# Nanobody variants against a cyanobacterial DUF1902 protein

Target, a DUF1902 domain-containing protein from Cyanophyceae: MERVVKNVSMVNPHRYKVEAFWDQDAEVWIAQSEDVAGLVTESPTLEELTLKLKQMIPELLVANHLITPNTRQSITFELTTRREEYISVA

Starting nanobody (VHH): QVQLQESGGGLVQPGGSLRLSCAASGFTFSAYIMSWVRQAPGEGREWVSYISSSGRFTYYADSVKGRFTIARDNVKNTLYLLMDSLKSDDTAVYYCARRSPGGYIVIDVSDYDVWGQGTQVTVSS

Folding the sequences together gives this model.
């Protein structure tokens, strides 16, 4: 028995990995990606960083000839964050 | 007045090394992301390397990864590019560039608002 409930096919979204690191000296999140060539940016908050990434990733993928503009594709990215903090126990 | 001044270019044999320097003045150097960008004869500008404002994070174009090292000295207001294992394809004018506040596309030369005059690197036998 086969389910035929959905005819909407998802275009094959590629999941782009982005890493962000907290730079305590500069007080910013620094984002980079090995999946998206040329992606390097800084933001003081993860919220601002995420907004930047939503703009940057499609632009870089088009510039790198990996997607065509106006294709109405869904793209996803995974943002992983790392923040190290020093805690003095006195 | 805001200025960037590169030095250290020259003629070098394939496989050789060079160290470029960029002296910054007229602005708070430690507050800015900096890059090296190069331009080969008859070509557009190609982003080479990026360094975060603190110097803790660095990134490289694939064409130079493993051979070039970007560094900065925020006390001396100087940016560096250590170039090893040079090839003829590295022949270019190398520019020091300051990233605009609010810029976020590192490979887009329009994200850079202050440029040096460049220093010529020639790799030839």
């Amino acid at each position: 028995m086969e389910r035929v409930v959905k005819n909407v096919s998802m275009v094959n979204p590629h999941r782009y990995k982005v890493e962000a690191f907290w730079d305590q000296d500069a007080e910013v999140w620094i984002a980079q990606s090995e999946d998206v060539a040329g992606l390097v940016t800084e933001s003081p908050t993860l919220e601002e960083l995420t907004l930047k990434l939503k703009q940057m990733i499609p632009e870089l993928l088009v510039a790198n000839h990996l997607i065509t503009p106006n294709t109405r594709q869904s793209i996803t990215f995974e943002l992983t964050t790392r923040r190290e903090e020093y805690i003095s126990v006195a | 007045q805001v200025q960037l001044q590169e030095s250290g270019g020259g003629l070098v044999q394939p496989g050789g090394s060079l160290r470029l320097s960029c002296a910054a003045s007229g602005f708070t150097f430690s507050a800015y992301i900096m890059s090296w960008v190069r331009q080969a004869p008859g070509e557009g500008r190609e982003w080479v390397s990026y360094i975060s404002s603190s110097g803790r994070f660095t990134y490289y174009a694939d064409s130079v990864k493993g051979r070039f090292t970007i560094a900065r000295d925020n006390v001396k207001n100087t940016l560096y590019l250590l170039m090893d294992s040079l090839k003829s394809d590295d022949t270019a004018v190398y520019y020091c560039a300051r990233r605009s506040p609010g810029g976020y596309i590192v490979i887009d030369v329009s994200d850079y608002d202050v440029w040096g005059q460049g220093t010529q690197v020639t790799v030839s036998s």

The site on the target spans strand residues (D23, E27, V28, I30, Q32, V40, T41, E42), helical residues (K52, Q55, M56, E59, L60) and loop residues (D25, A26, G38, L39, E84). It mixes acidic side chains with hydrophobic patches. Numbering runs sequentially along each chain and follows no antibody scheme.

All structures, and every gain, loss or neutral effect, are computed estimates rather than measurements. Each candidate is made from and compared with the baseline, the best design so far. The first baseline is the starting nanobody, which cannot be placed reliably on the target.

1. S53→R, in CDR2, is predicted to be advantageous. The binder now adopts a defined pose, with R53 lying against target A26 and forming a salt bridge with target E42. A long cationic side chain plausibly provides a foothold on this acidic surface. The candidate becomes the baseline.

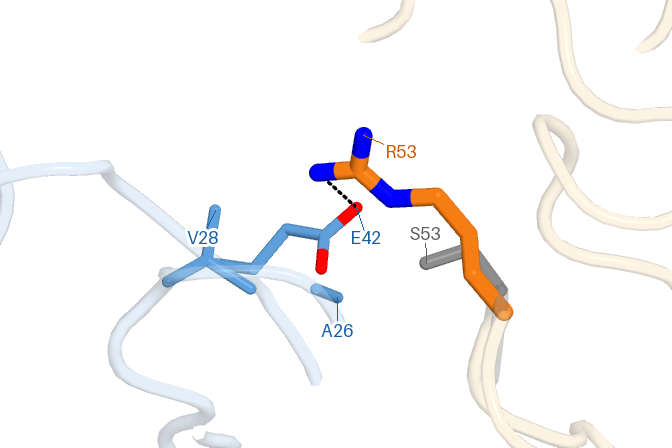
S53→R beside target A26, V28 and E42, with the old side chain gray, the new one orange and target residues blue. Each close-up shows one of several predicted models, with close polar atoms joined by dashes; only those that persist from model to model count as bonds in the text.

2. With R53→G, P101→R and I105→L, predicted affinity increases greatly. Position 53 exchanges its contacts with target A26 and E42 for a backbone hydrogen bond to D23. In CDR3, R101 bonds to the backbone of target A26, where proline had no lasting contact, and L105 reaches target L60 as well as M56. Binder S30 and Y50 gain contacts while R56, F57 and T58 lose some, so the benefit may reflect a broader resettling. All three mutations are carried forward.

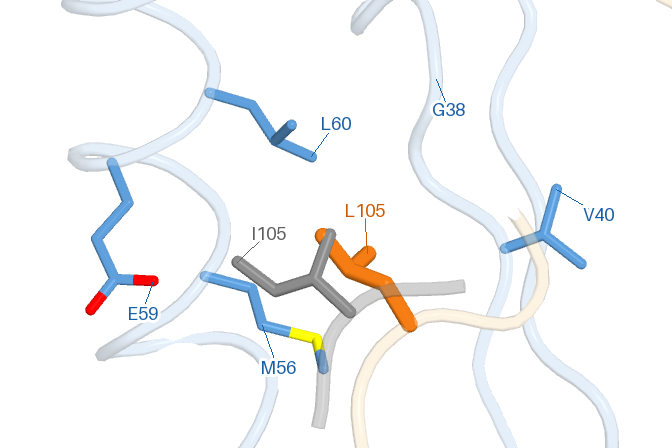
I105→L with target G38, V40, M56, E59 and L60.

3. The candidate with A31→L, T58→D and R99→K is expected to be a much weaker binder. Positions 31 and 58 only graze the target before and after. R99, however, had a salt bridge with target E42, which K99 scarcely reaches. Arginine's longer side chain and broad guanidinium group may be needed there, although the mutation is not isolated. The baseline stands.

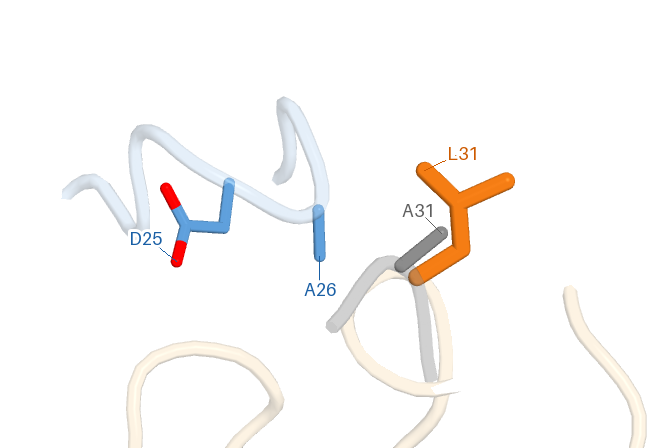
A31→L with target D25 and A26.

4. Together, G53→N, S54→N and T58→H are predicted to be severely damaging. No reliable pose remains. In the baseline, which is retained, G53 and S54 both hydrogen-bond to target D23. Larger residues may distort this turn, but a contribution from H58 cannot be excluded.

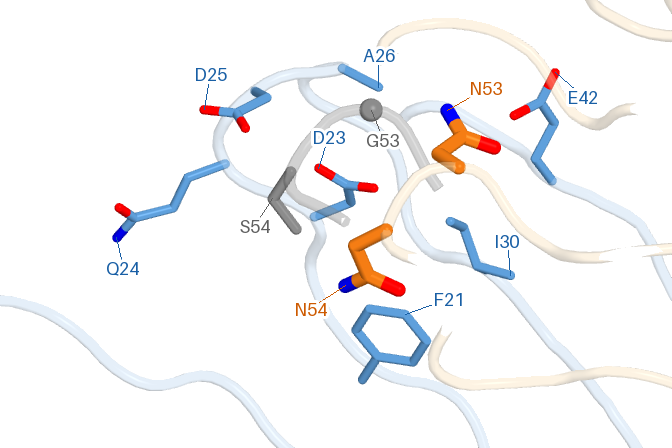
G53→N and S54→N with target residues including D23, D25 and A26.

5. Predicted affinity decreases with F57→G, R99→H and Y104→T. G57 nearly loses contact with target F21, and H99 lacks the salt bridge to target E42. T104 keeps the backbone bond to target T41 and the contact with M56, but gives up tyrosine's packing against K52 and Q55 and its hydrogen bond to E59. Each shorter residue may share in the loss, and none is kept.

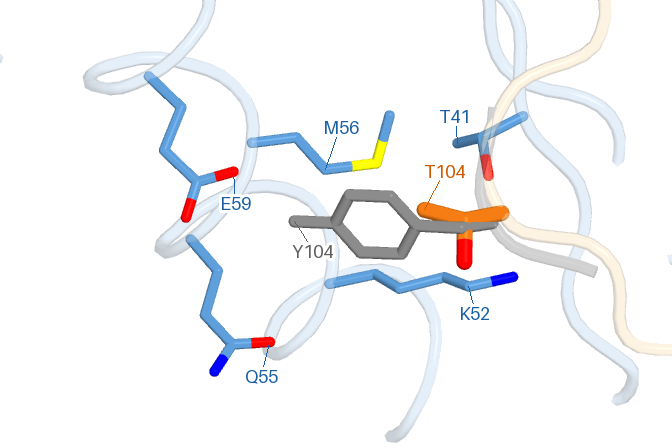
Y104→T with target T41, K52, Q55, M56 and E59.

6. The combination G53→R, R101→Y and Y104→N is far inferior by the score. R53 recovers its salt bridge with target E42, but Y101 loses the bond to target A26, and N104 only brushes Q55 and M56 on the target helix. Binder Y50 also leaves target I30 and Q32. The restored ion pair apparently cannot offset these losses, and the baseline is unchanged.

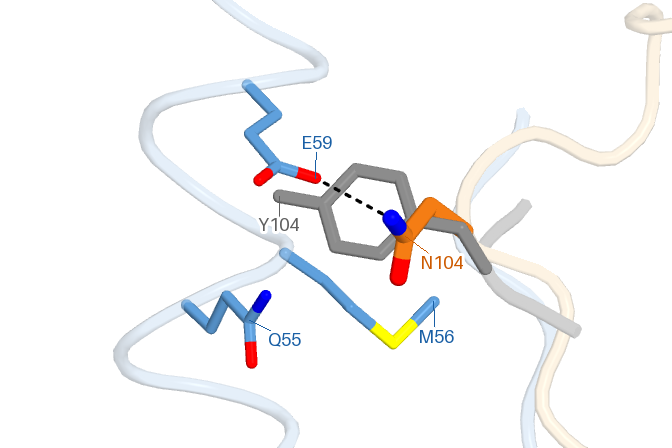
Y104→N with target Q55, M56 and E59, the old binder superposed on the new pose.

7. L105→I with V106→M is expected to give a stronger binder. I105 still covers target M56 and L60, while M106 retains the main-chain hydrogen bond with target V40 and the packing against V40 and T41. Binder Y104 gains a backbone bond to target K52, and binder I107 loses contact with target G38. A subtle reseating of CDR3 is possible, but such similar contacts do not clearly explain the gain. This candidate is the new baseline.

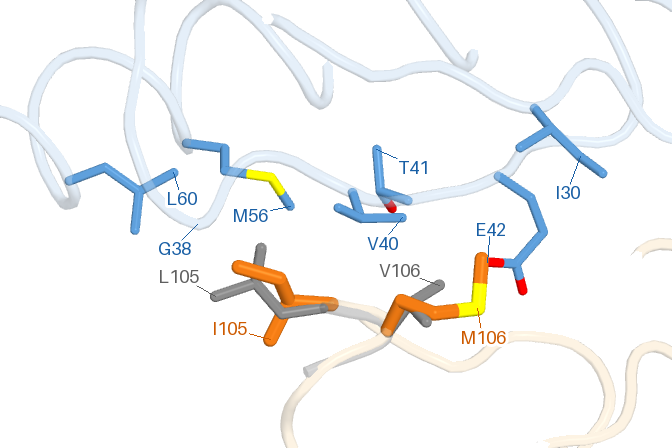
L105→I and V106→M with target residues including V40, T41, M56 and L60.

8. I33→S, in CDR1, sharply decreases predicted affinity. Isoleucine rested against target I30 and E42, whereas serine offers only a hydrogen bond to E42. Binder Y50 switches its hydrogen bond from target Q32 to E42, binder S30 leaves target D25, and Y104 loses its backbone bond to target K52. In this background, the new polar bonds and an added contact between F57 and target I30 seem poor compensation. The baseline keeps I33.

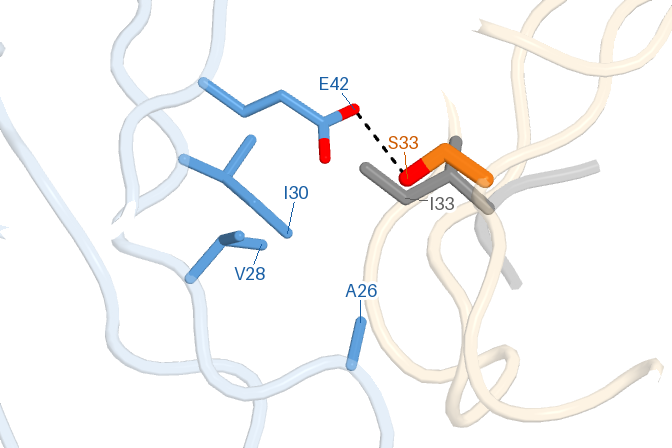
I33→S with target A26, V28, I30 and E42.

9. S52→D with S54→Q is predicted to be highly damaging. S52 hydrogen-bonded to target D23, and D52 instead puts a negative charge beside that carboxylate. Q54 still bonds to D23, but the pose shifts, and binder I33 and Y50 both come away from target I30. Charge repulsion is a likely contributor. Neither mutation is adopted.

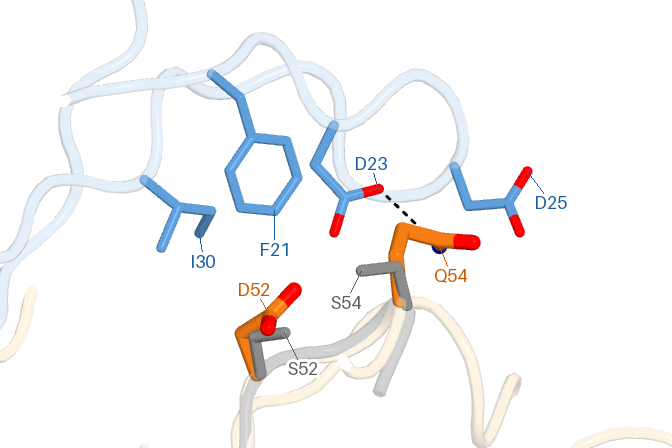
S52→D and S54→Q with target F21, D23, D25 and I30, the old binder superposed on the new pose.

10. A far weaker binder is expected from G102→Q and M106→L. The candidate cannot be positioned with confidence. G102 made only marginal contact with target E42, but glycine may permit a loop shape that glutamine disfavors. Leucine might also fit less well than M106 beside target V40 and T41. The causes cannot be separated, and the baseline stays.

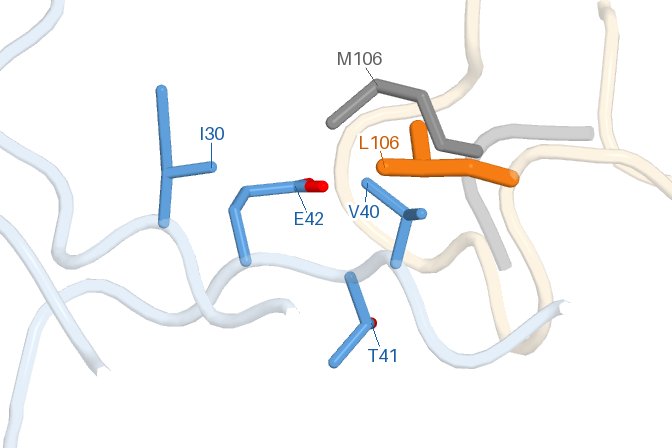
M106→L with target I30, V40, T41 and E42.

11. Y50→I and G53→K yield a candidate that is greatly inferior by the score. Its pose is unresolved. Isoleucine lacks both the ring that lay against target I30 and V40 and the hydroxyl suited to bonding with Q32, while lysine may crowd the turn at target D23. Both mutations are dropped.

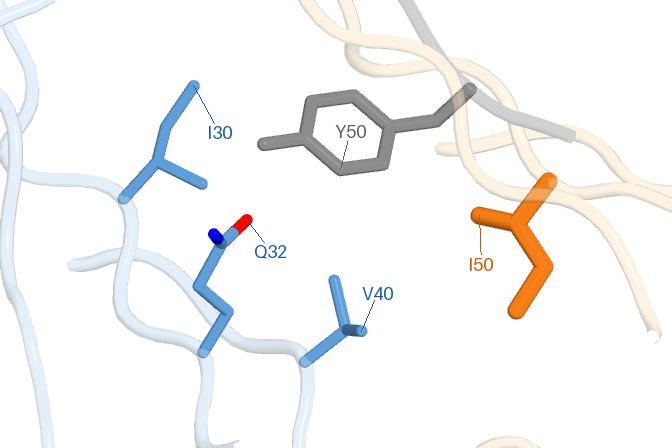
Y50→I with target I30, Q32 and V40.

12. With I33→W and I105→M, predicted affinity decreases steeply. No dependable complex emerges. Tryptophan may be too bulky for the space I33 occupied against target I30 and E42, and the effect of methionine beside target M56 and L60 is unknown. The baseline is retained.

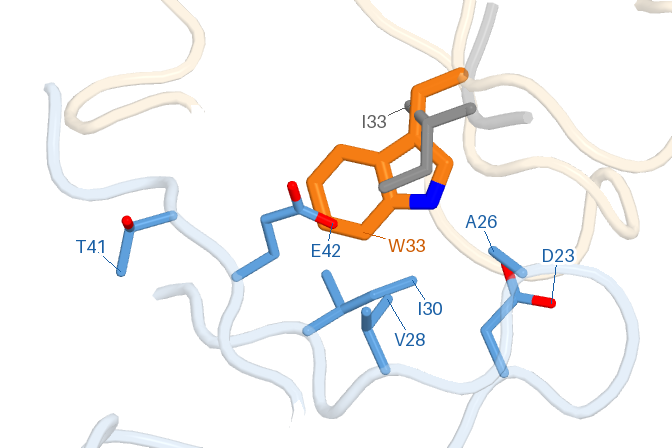
I33→W with target residues including V28, I30 and E42.

13. Pairing S52→D with Y104→M is predicted to be very damaging. The binder has no settled placement. Aspartate again replaces a hydrogen-bond partner of target D23 with a like charge, and methionine cannot reproduce tyrosine's flat face against the target helix or its bond to E59. Either could be responsible, and neither is kept.

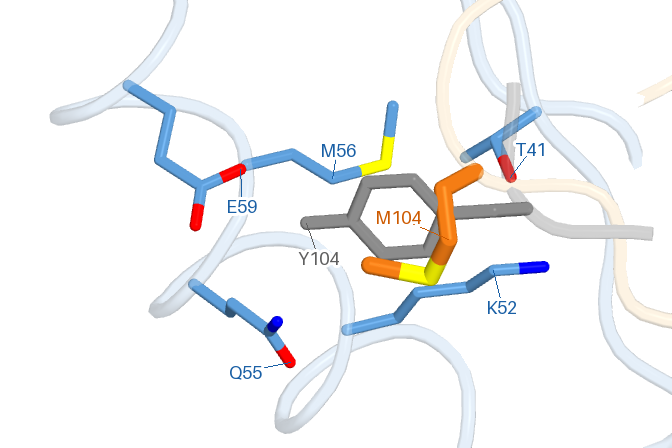
Y104→M with target T41, K52, Q55, M56 and E59.

14. The candidate carrying S54→Y and Y104→H is expected to bind much more weakly. Without a trustworthy pose, only the former contacts offer clues. Tyrosine may be too large where S54 met target D23 and D25, and histidine may be too short to span the target helix from K52 to E59. The baseline holds.

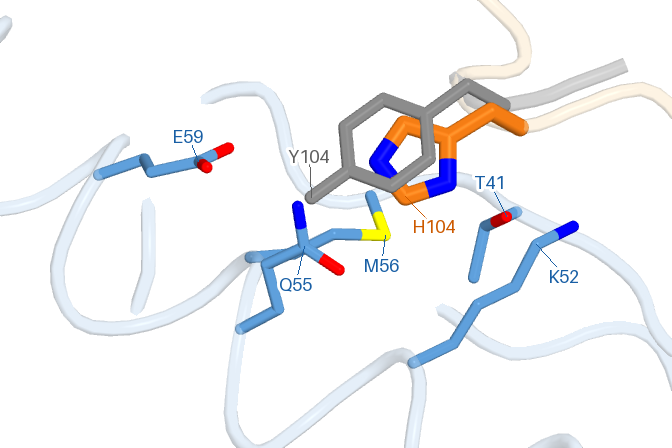
Y104→H with target T41, K52, Q55, M56 and E59.

15. S30→F with S54→V is far inferior by the score. The binding mode becomes uncertain. Both serines sat against target D25, and S54 also hydrogen-bonded to target D23. Hydrophobic replacements probably suit this acidic patch poorly, since their side chains cannot bond to carboxylates. Both serines remain in the baseline.

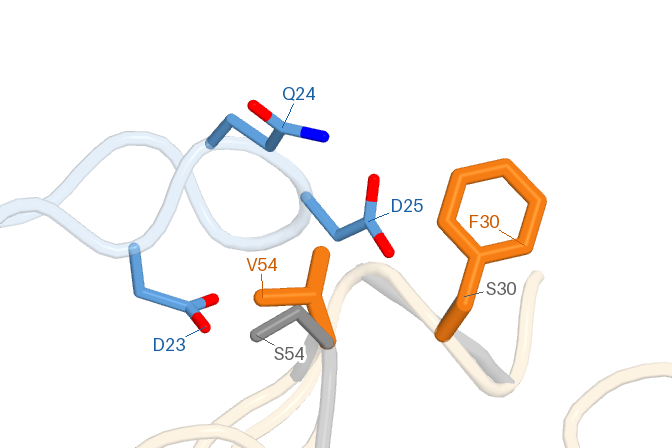
S30→F and S54→V with target D23, Q24 and D25, the variant superposed on the earlier pose.

16. R101→Y and Y104→P cause a large decrease in predicted affinity. No convincing pose is found. The mutations replace the arginine that bonded to target A26 and the ring that covered the target helix. Proline also restricts the main chain and has no amide hydrogen, which may disrupt the backbone bonds to target T41 and K52. The baseline is unchanged.

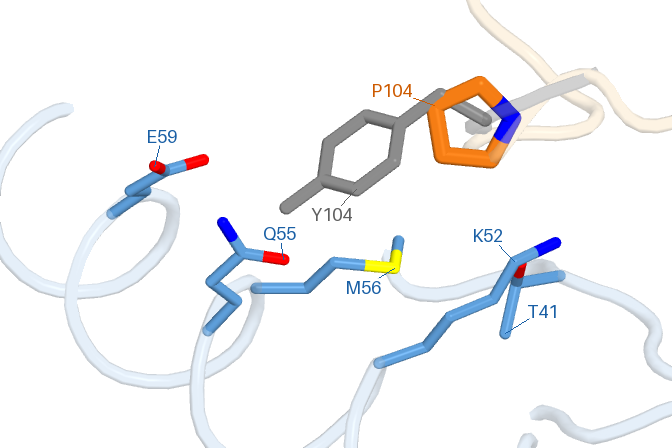
Y104→P with target T41, K52, Q55, M56 and E59.

17. A31→K, I33→S and M106→V are jointly predicted to be advantageous. Whereas alanine hardly met the target, K31 forms a salt bridge with target E27. S33 and binder Y50 again hydrogen-bond to target E42, and F57 takes over from Y50 against target I30 and Q32. V106 preserves the main-chain bond with target V40 but no longer lies against T41. Because I33→S alone was strongly unfavorable, its effect evidently depends on the accompanying mutations. The new salt bridge is a plausible compensation, though V106 may also matter. All three enter the baseline.

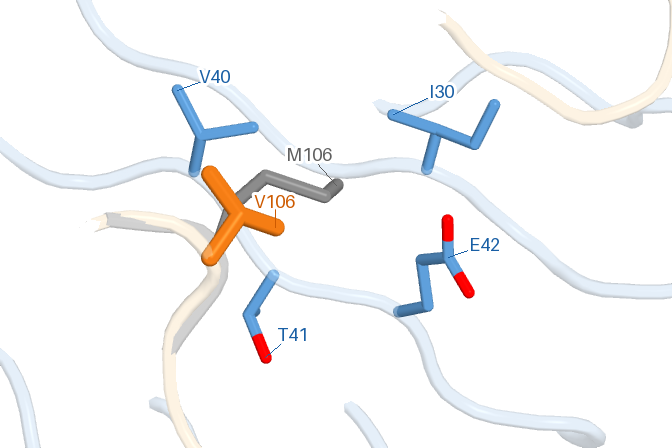
M106→V with target I30, V40, T41 and E42.

18. S54→N is predicted to be tolerated, with essentially no change. N54 keeps the backbone bond to target D23 and the contact with D25. Side-chain hydrogen bonds from binder positions 52 and 54 to D23 disappear, perhaps offset by asparagine packing against that residue. This suggests that the other mutations drove the loss in candidate 4, although the background differs. The baseline keeps S54.

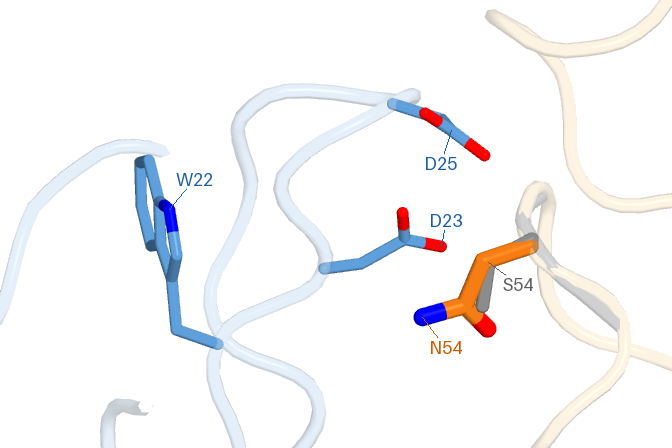
S54→N with target W22, D23 and D25.

19. With R56→E, I105→L and V106→I, the candidate is expected to be a weaker binder. R56 formed a salt bridge with target E84, whereas E56 finds no stable partner. L105 and I106 keep their predecessors' contacts, but binder Y50 leaves target V40 and G53 loses its bond to target D23. Charge reversal is the simplest explanation, though it is not tested alone. These mutations are not carried forward.

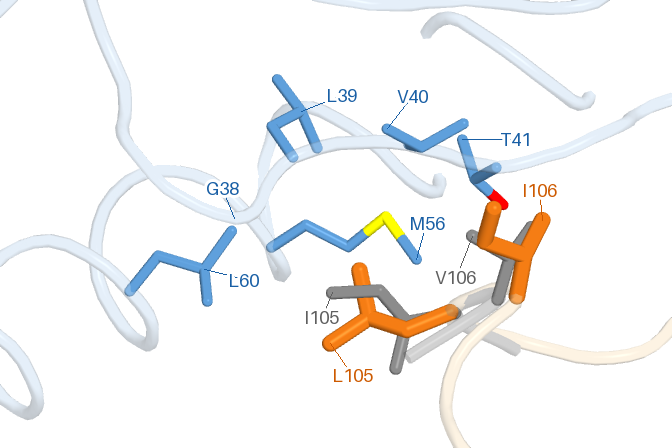
I105→L and V106→I with target residues including V40, T41, M56 and L60.

The best design overall is candidate 17, which has a confidently modelled interface and is far superior to the start by the score. Its net mutations are A31→K, I33→S, S53→G and P101→R.

Final sequence: QVQLQESGGGLVQPGGSLRLSCAASGFTFSKYSMSWVRQAPGEGREWVSYISGSGRFTYYADSVKGRFTIARDNVKNTLYLLMDSLKSDDTAVYYCARRSRGGYIVIDVSDYDVWGQGTQVTVSS

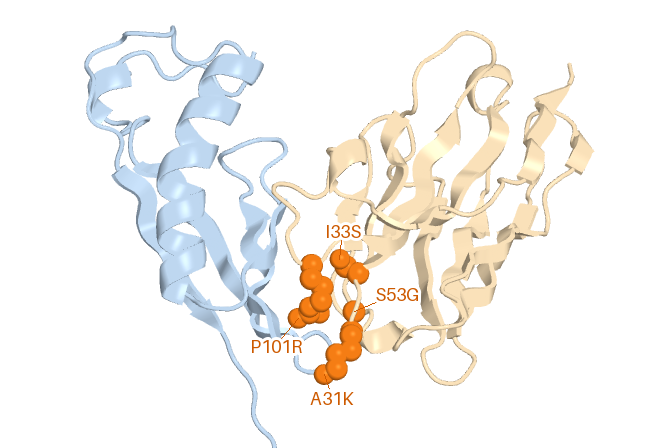
The whole final complex, with the target pale blue, the binder pale orange and side chains that differ from the start as orange spheres.

The predictions favor a binder whose CDR3 joins the target's strand and helix. Tyrosine at 104 covers target K52, Q55 and M56 and bonds to E59, and every candidate replacing it fares worse, although each carries other mutations too. Aliphatic residues suit the next positions: isoleucine or leucine at 105 against target M56 and L60, and valine or methionine at 106, paired through the backbone with target V40. Aromatic Y50, F57 and Y59 in CDR2 cover the target strands around I30 and V40.

Toward the acidic residues, the predictions favor cations and hydrogen-bond donors: binder K31 for target E27, R56 for E84 and R99 for E42, with R101 bonding to the backbone of target A26. The turn facing target D23 and D25 does best when compact and polar, with serine at 52, glycine at 53 and serine or asparagine at 54. Mostly on the evidence of combined mutations, the predictions disfavor acidic residues at binder positions 52 and 56, bulky or hydrophobic residues in that turn, and shorter replacements for R99. Position 33 depends on context, and serine is favored there only in the company of K31 and V106.